The target is a bacterial signal transduction protein with CBS domains.

Target sequence: MFKSVLIKDYMATNLTTFTPGLEISQAIKYLNTHKISGAPVVDERGTLVGMLSEKDCLQVALQSTYYEDWVGGVVSEYMTEELETVPDTASIVDVAEKFLKSSFKRYPVLDEDGELVGQISRSDVLRALDELW

Starting nanobody, numbered sequentially along the chain: DVQLVESGGGLVQAGGSLRLSCAASGFTDEVLFDYWGRQAPGKGREWVSDIDVADGSTYYASSVKGRFTISRDNAKNTLYLQMNNLKPEDTALYYCVKLVVLPGNTLADVWGQGTQVTVSS

Here is the predicted structure of the unmutated complex.
């Protein structure tokens, strides 16, 4: 019988998020300035509607080459809408297994009402496993 | 109620100048950047210039660098765009935008309705 350790005790809760209408160049500038590899996208009610990742930002940079200038647009035009999320009741082990099966570096964490309450990274999981062992 | 009201657009001949203003009111959230965008007929929106509210650093799209100057009057909460040596390619709806930090550390844009600039040959 193992003790379940929940990700909500280790997840980041001081999140930067974007709105879908945010200009993409401003989102990328913010990510670069603050050394953030990506951020959740939430609507006006706080509902998770997407994720803007480093890969999404590279697509913007590539498209900007065609115009020899920064291409305009908003976050919702470039964000990833097919999301993989985890519930805040998930155990550290469950999320570790999920990371092993994917290339994602982090997952948005939702509560039982579907609201964004945090973000869990591979390093958060590793830190939790180290502290518990 | 937050408001952004652009003014100063109009019809001008090529080589002329215009100065756009954007008056802001009702903002209680932290503003990180002020910027100008534009949208030419039949084209997508294009970023033109921004100014960092904290340190005053300015940035320009290559198509306007050397001709346009962004500035901000913090006391009046007003953003300006001085446009010199205007070209027909500068014809567009110009709008001001503020990048704000909403509660919960959510970054959002607030948009004005825009002011039309038309540059004739």
């Amino acid at each position: 019988m193992f003790k379940s350790v929940l990700i909500k005790d280790y997840m980041a809760t001081n999140l930067t998020t974007f709105t879908p209408g945010l200009e993409i160049s401003q989102a990328i500038k913010y990510l670069n300035t603050h050394k953030i590899s990506g951020a959740p996208v939430v609507d006006e009610r706080g509902t998770l509607v997407g994720m803007l990742s480093e890969k999404d930002c590279l697509q913007v940079a590539l498209q900007s080459t065609y115009y020899e200038d920064w291409v305009g647009g908003v976050v919702s035009e470039y964000m990833t809408e097919e999301l993989e999320t985890v519930p805040d009741t998930a155990s550290i082990v469950d999320v570790a297994e999920k990371f092993l099966k994917s290339s994602f570096k982090r997952y948005p964490v939702l509560d039982e009402d579907g609201e964004l309450v945090g973000q869990i990274s591979r390093s958060d999981v590793l830190r939790a496993l180290d502290e518990l062992w | 109620d937050v408001q952004l009201v652009e003014s100063g657009g109009g019809l001008v001949q090529a080589g002329g100048s215009l100065r756009l203003s954007c008056a802001a009111s009702g903002f209680t959230d932290e503003v990180l950047f002020d910027y100008w965008g534009r949208q030419a007929p039949g084209k997508g929106r294009e970023w033109v210039s921004d100014i960092d509210v904290a340190d005053g650093s300015t940035y320009y799209a290559s198509s306007v660098k050397g001709r346009f100057t962004i500035s901000r009057d913090n006391a009046k909460n007003t953003l300006y765009l001085q446009m010199n040596n205007l070209k027909p390619e500068d014809t567009a709806l110009y709008y001001c935008v503020k990048l704000v930090v909403l509660p919960g550390n959510t970054l959002a844009d607030v948009w004005g309705q825009g002011t039309q600039v038309t540059v004739s040959s």

Every structure and binding outcome here is computed from modelled complexes rather than measured.

## Mutant 1: D109E

What is the predicted binding consequence of D109E, in the binder's CDR3 loop?

Result: Reduced binding, so the starting design remains our reference. The swap keeps the negative charge and lengthens the side chain by one carbon. Neither design docks reliably, so contacts cannot explain the drop.

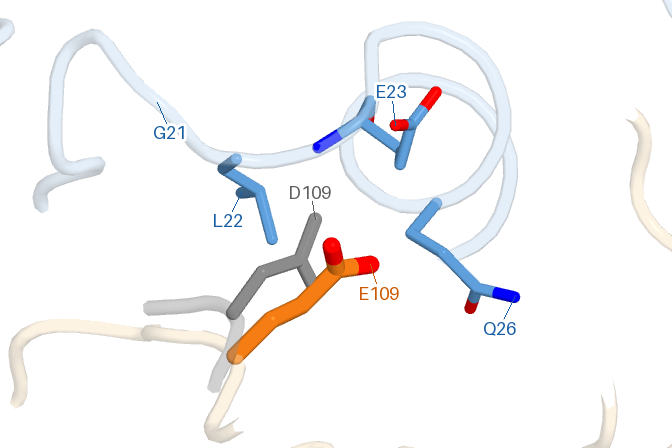
D109E, with the old side chain gray, the new one orange, and target G21, L22, E23 and Q26 blue. Here and below, any dashes link polar atoms that lie close in one sampled model; some don't hold up in repeat predictions, and the text doesn't count them.

## Mutant 2: A108Q and D109H

What do the CDR3 swaps A108Q and D109H do to predicted affinity?

Result: They reduce it. An amide replaces a methyl group and histidine replaces an acid, but the binder's placement stays uncertain and neither swap can be singled out.

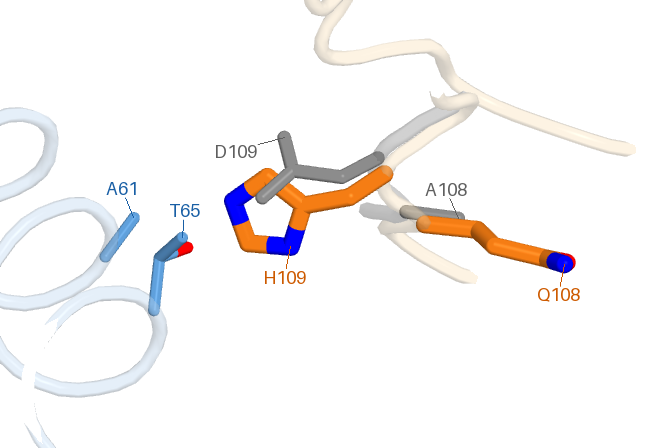
A108Q and D109H near target A61 and T65, with the old binder overlaid on the new pose.

## Mutant 3: D50H and T106D

Do D50H and T106D push modelled affinity up or down?

Result: Down. The pair removes an acid from CDR2 and adds one to CDR3, with no dependable structure to show which matters.

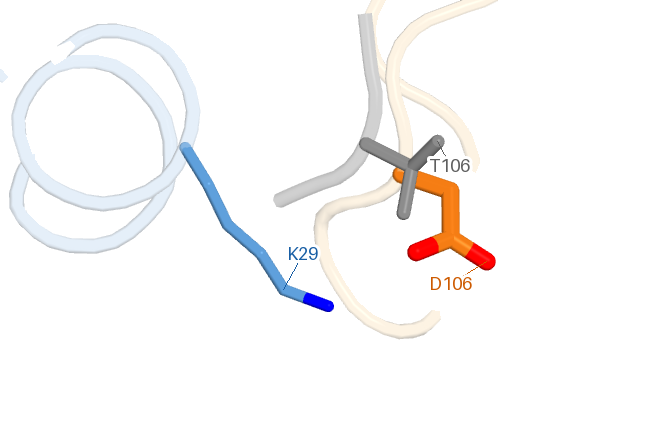
T106D near target K29, with the old binder overlaid on the new pose.

## Mutant 4: Y35F and D109G

Do Y35F and D109G bring stronger predicted binding than the reference has?

Result: No, it weakens. CDR1 loses a hydroxyl and CDR3 loses a whole side chain. How the binder sits remains unresolved.

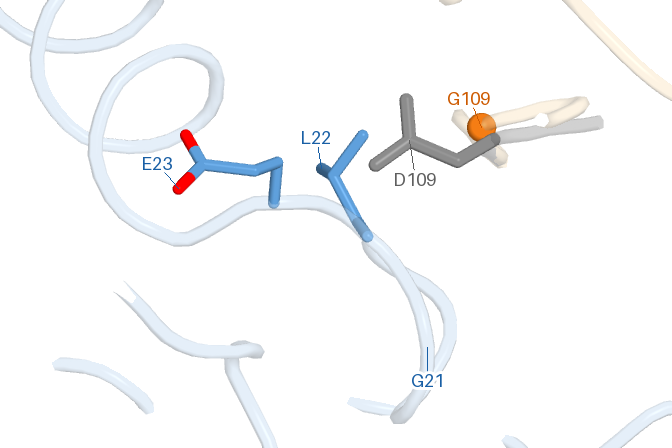
D109G beside target G21, L22 and E23.

## Mutant 5: A108E

How does A108E, which adds an acid to CDR3, affect computed binding?

Result: It is essentially unaltered. No convincing binding mode emerges, and the swap is not kept.

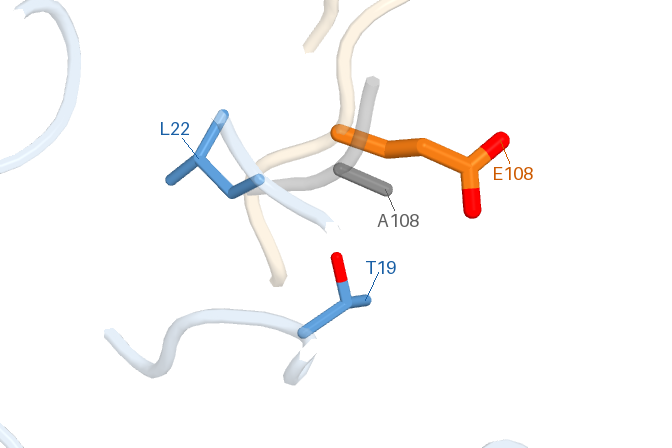
A108E beside target T19 and L22.

## Mutant 6: N105Y and D109R

What happens to expected affinity with N105Y and D109R?

Result: It falls. CDR3 takes on an aromatic ring and a charge reversal together, and the complex is too uncertain to suggest a cause.

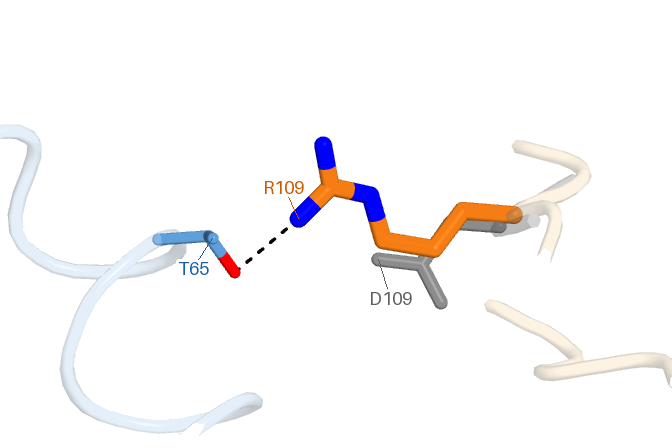
D109R near target T65, with the old binder overlaid on the new pose.

## Mutant 7: L107N

Which way does L107N move predicted affinity?

Result: Down. A greasy CDR3 side chain becomes a polar one of similar size. Hydrophobicity may matter here, though there are no trustworthy contacts to check.

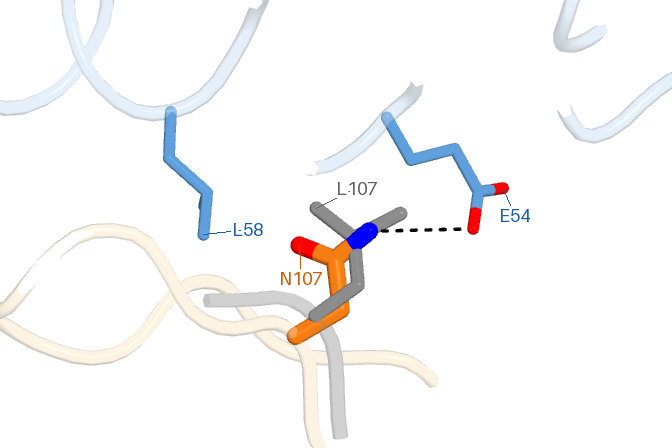
L107N near target E54 and L58, with the old binder overlaid on the new pose.

## Mutant 8: Y35L and L107D

Is modelled binding stronger with Y35L and L107D?

Result: No, it is weaker. CDR1 loses an aromatic ring while a CDR3 leucine becomes an acid. The docking is again too doubtful to interpret.

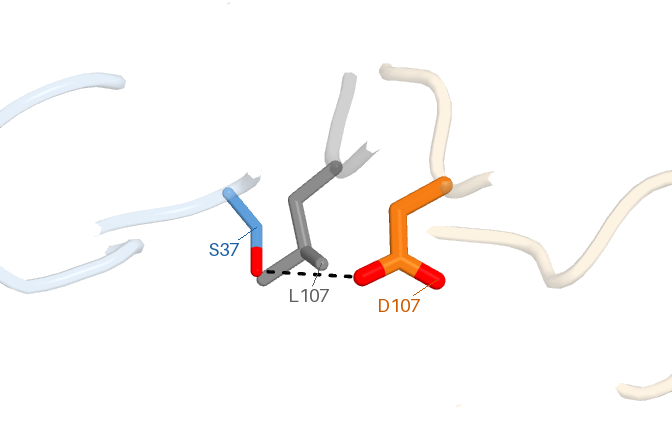
L107D near target S37, with the old binder overlaid on the new pose.

## Mutant 9: T106Y

What does T106Y mean for predicted binding?

Result: Reduced binding. Tyrosine may be too bulky for this CDR3 position, but without a settled pose that is a guess.

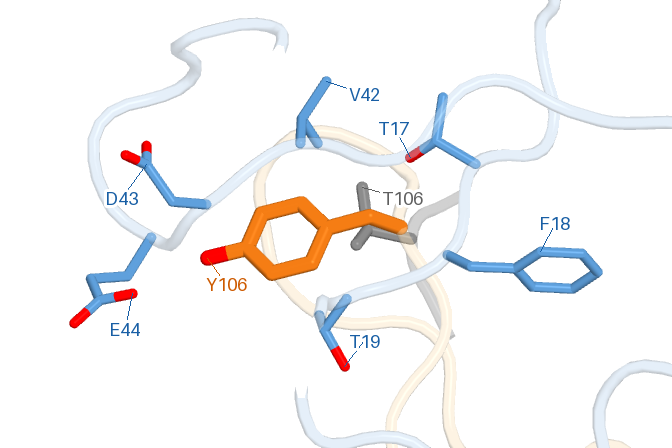
T106Y among target T17, F18, T19 and V42.

## Mutant 10: F33Y

What does F33Y, in CDR1, do to computed affinity?

Result: It raises it greatly, and this mutant becomes the reference. The binder now docks with confidence, its Y33 resting against target K29.

The swap adds only a hydroxyl. A ring with a polar tip may suit lysine, whose hydrocarbon stem ends in a charge, although that contact alone hardly explains so large a gain.

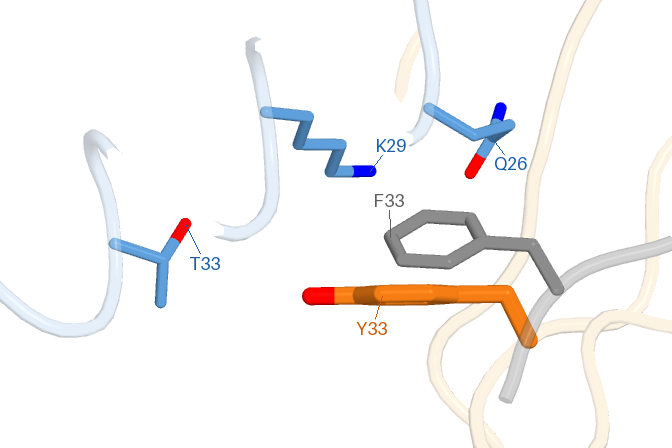
F33Y beside target Q26, K29 and T33.

## Mutant 11: D29F and A108T

Do D29F and A108T send predicted affinity up or down?

Result: Up, and both join the reference. Binder A108 lay against target T19; threonine keeps that contact and adds a hydrogen bond, while a bond from the binder's L107 backbone to T19 disappears.

Pairing two small hydroxyl-bearing side chains plausibly helps. CDR1 position 29 makes no lasting target contact before or after, but its contribution cannot be ruled out.

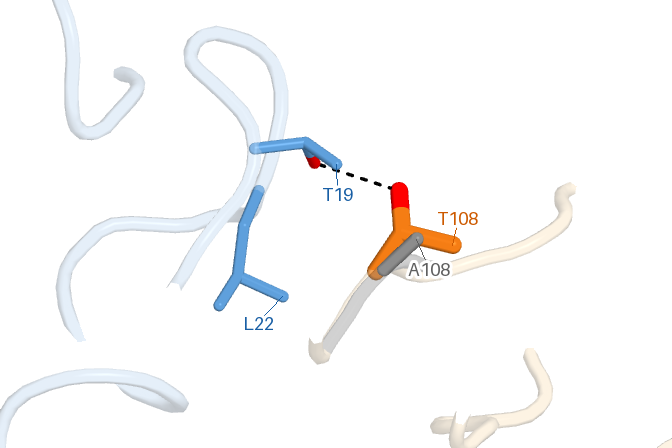
A108T beside target T19 and L22.

## Mutant 12: Y33D and D109G

Are Y33D and D109G expected to strengthen binding over the reference?

Result: No, it weakens sharply. Binder position 33 trades packing against target K29 for a salt bridge with it. Binder D109 had touched target L22 and hydrogen-bonded to the backbone of target E23, whereas glycine only grazes L22.

Elsewhere, binder Y35 and Y95 gain contacts with E23, and binder L99 with L22. These apparently cannot make up for losing the ring, the aspartate, or both.

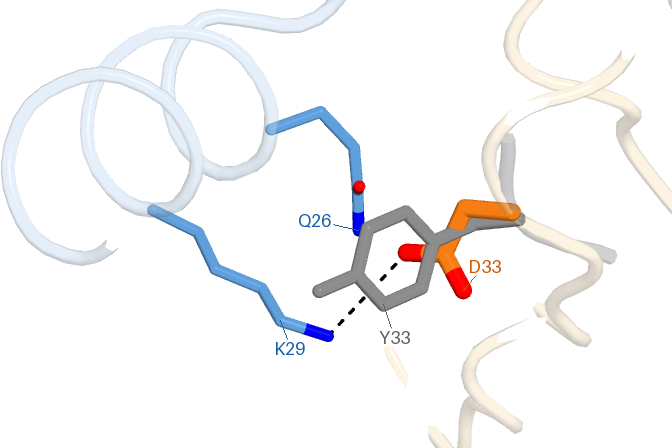
Y33D beside target Q26 and K29.

## Mutant 13: Y35Q and D52I

What is the modelled effect of Y35Q and D52I on binding?

Result: Enhanced binding, and the reference takes both swaps. Where binder Y35 leaned on target Q26, glutamine forms a hydrogen bond, a natural match between amides. In CDR2, D52 had no stable target partner, and I52 just brushes target K29.

Binder Y33 also gains contact with target Y30, while binder Y59 leaves K29. Either swap, or this rearrangement, could supply the benefit.

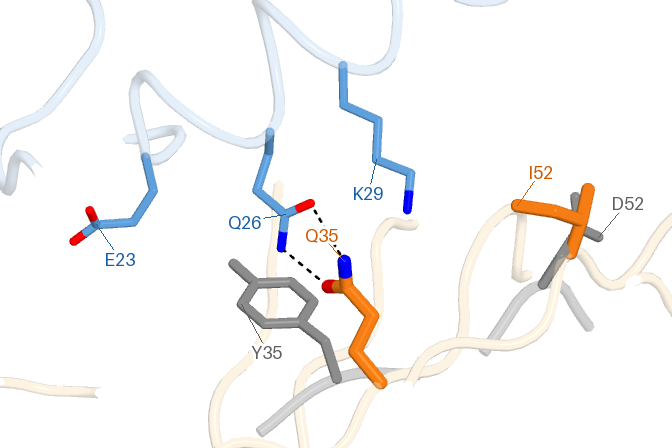
Y35Q and D52I with target E23, Q26 and K29.

## Mutant 14: D109R

What does D109R alone do to predicted affinity?

Result: It reduces it steeply. Binder D109 sat against target L22 and E23 and hydrogen-bonded to the E23 backbone; with arginine, the binder no longer docks reliably. A long, positive side chain probably cannot stand in for a short hydrogen-bond acceptor.

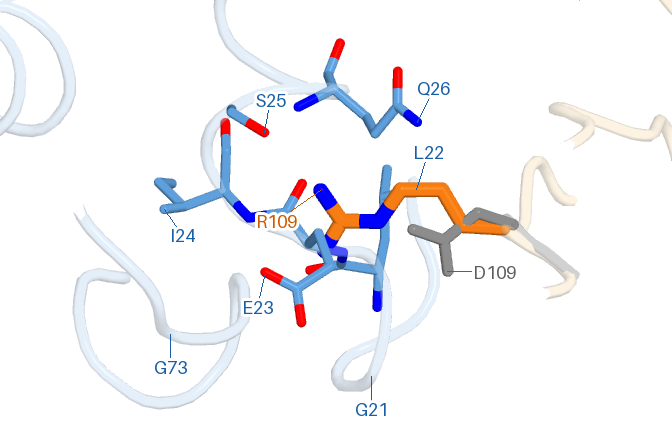
D109R overlaid on the earlier design's pose, near target L22, E23, I24 and Q26.

## Mutant 15: I52Q

Does I52Q shift computed affinity up or down?

Result: Neither direction, it seems, so isoleucine stays. A glancing contact with target K29 gives way to an equally faint one with target T33, suggesting that this position lies on the fringe.

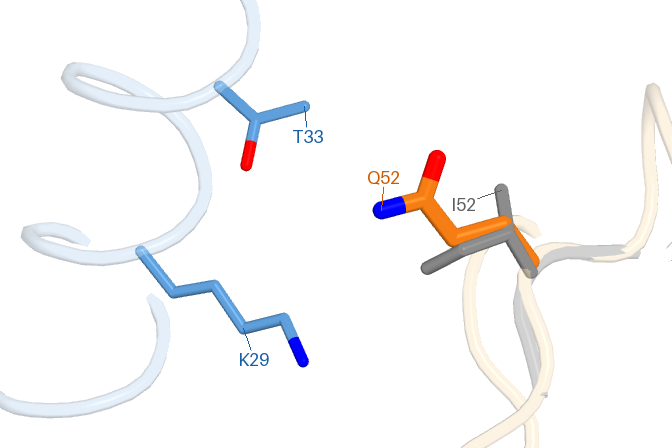
I52Q beside target K29 and T33.

## Mutant 16: D50R and L107E

Do D50R and L107E give tighter predicted binding than the reference?

Result: No, it is far weaker, and the pose becomes unreliable. Binder D50 formed a salt bridge with target K29, which arginine would probably repel. Binder L107 nestled against target T16, F18 and Y30, a largely aromatic patch where burying a charge should be costly. Either swap could explain the loss.

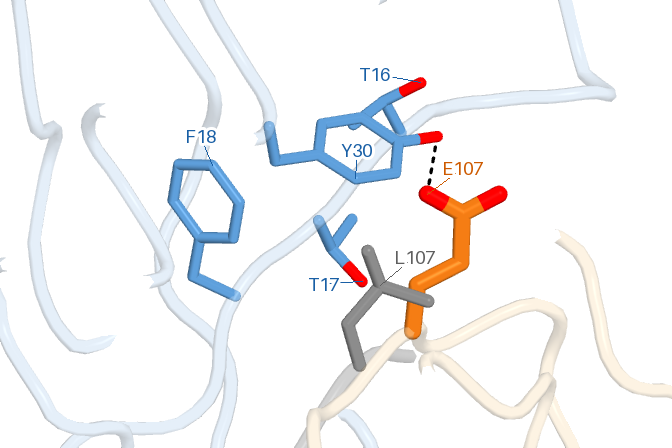
L107E among target T16, T17, F18 and Y30.

## Mutant 17: L32V and N105P

How does modelled binding respond to L32V and N105P?

Result: It is reduced, and the reference stands. In CDR1, valine still meets target Y30, as leucine did. In CDR3, proline keeps the contact with target L15 and the backbone pairing with target T17, even adding a hydrogen bond to T17.

However, it loses asparagine's hydrogen bonds to the L15 backbone and target T16. That is a plausible cause, though the swaps are not tested separately.

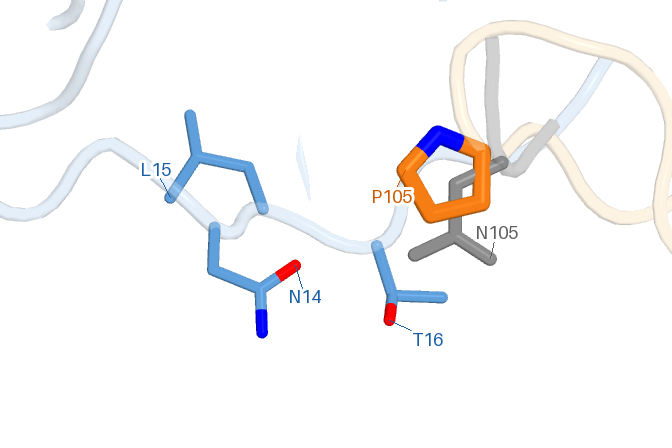
N105P beside target N14, L15 and T16.

## What this target wants

The best design is mutant 13, which carries D29F, F33Y, Y35Q, D52I and A108T. It has a confidently modelled interface and is predicted to bind far better than the start.

Final sequence: DVQLVESGGGLVQAGGSLRLSCAASGFTFEVLYDQWGRQAPGKGREWVSDIIVADGSTYYASSVKGRFTISRDNAKNTLYLQMNNLKPEDTALYYCVKLVVLPGNTLTDVWGQGTQVTVSS

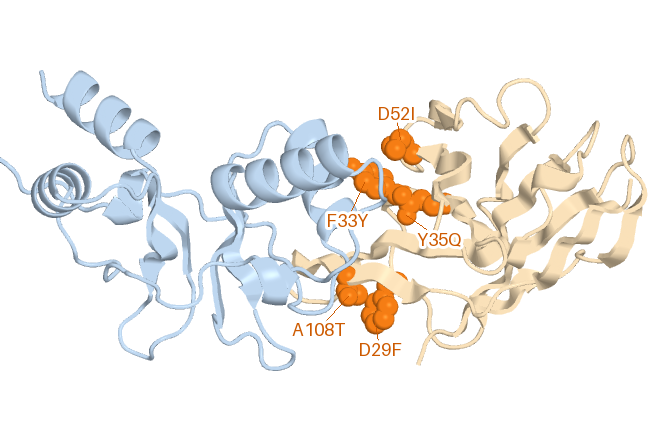
The final complex, with the target pale blue, the binder pale orange, and side chains that differ from the start as orange spheres.

The predictions favor a CDR3 that pairs backbone to backbone with target T17 and T19. Along that loop, they favor a hydrogen-bonding amide at N105, small hydroxyl-bearing residues at T106 and T108, and hydrophobic L107 against target F18 and Y30. Binder D109 supplies a short acid that reaches the backbone of target E23, and every mutant replacing it fares worse.

In CDR1, the preference is for tyrosine at 33, against target K29 and Y30. F33Y is the only swap predicted to help when tested alone. Nearby, binder L32 offers target Y30 a hydrophobic contact, and binder Q35 offers target Q26 an amide. Salt bridges from binder D50 to target K29 and from binder R45 to target E23 complete the interface, along with framework W111 against target E23 and W70. Binder positions 29 and 52 make little or no contact.

The models argue against replacing D109, making position 107 polar or charged, or putting a bulky ring at 106. Aspartate at 33, arginine at 50 and proline at 105 also look unfavorable, although each appears only alongside another swap.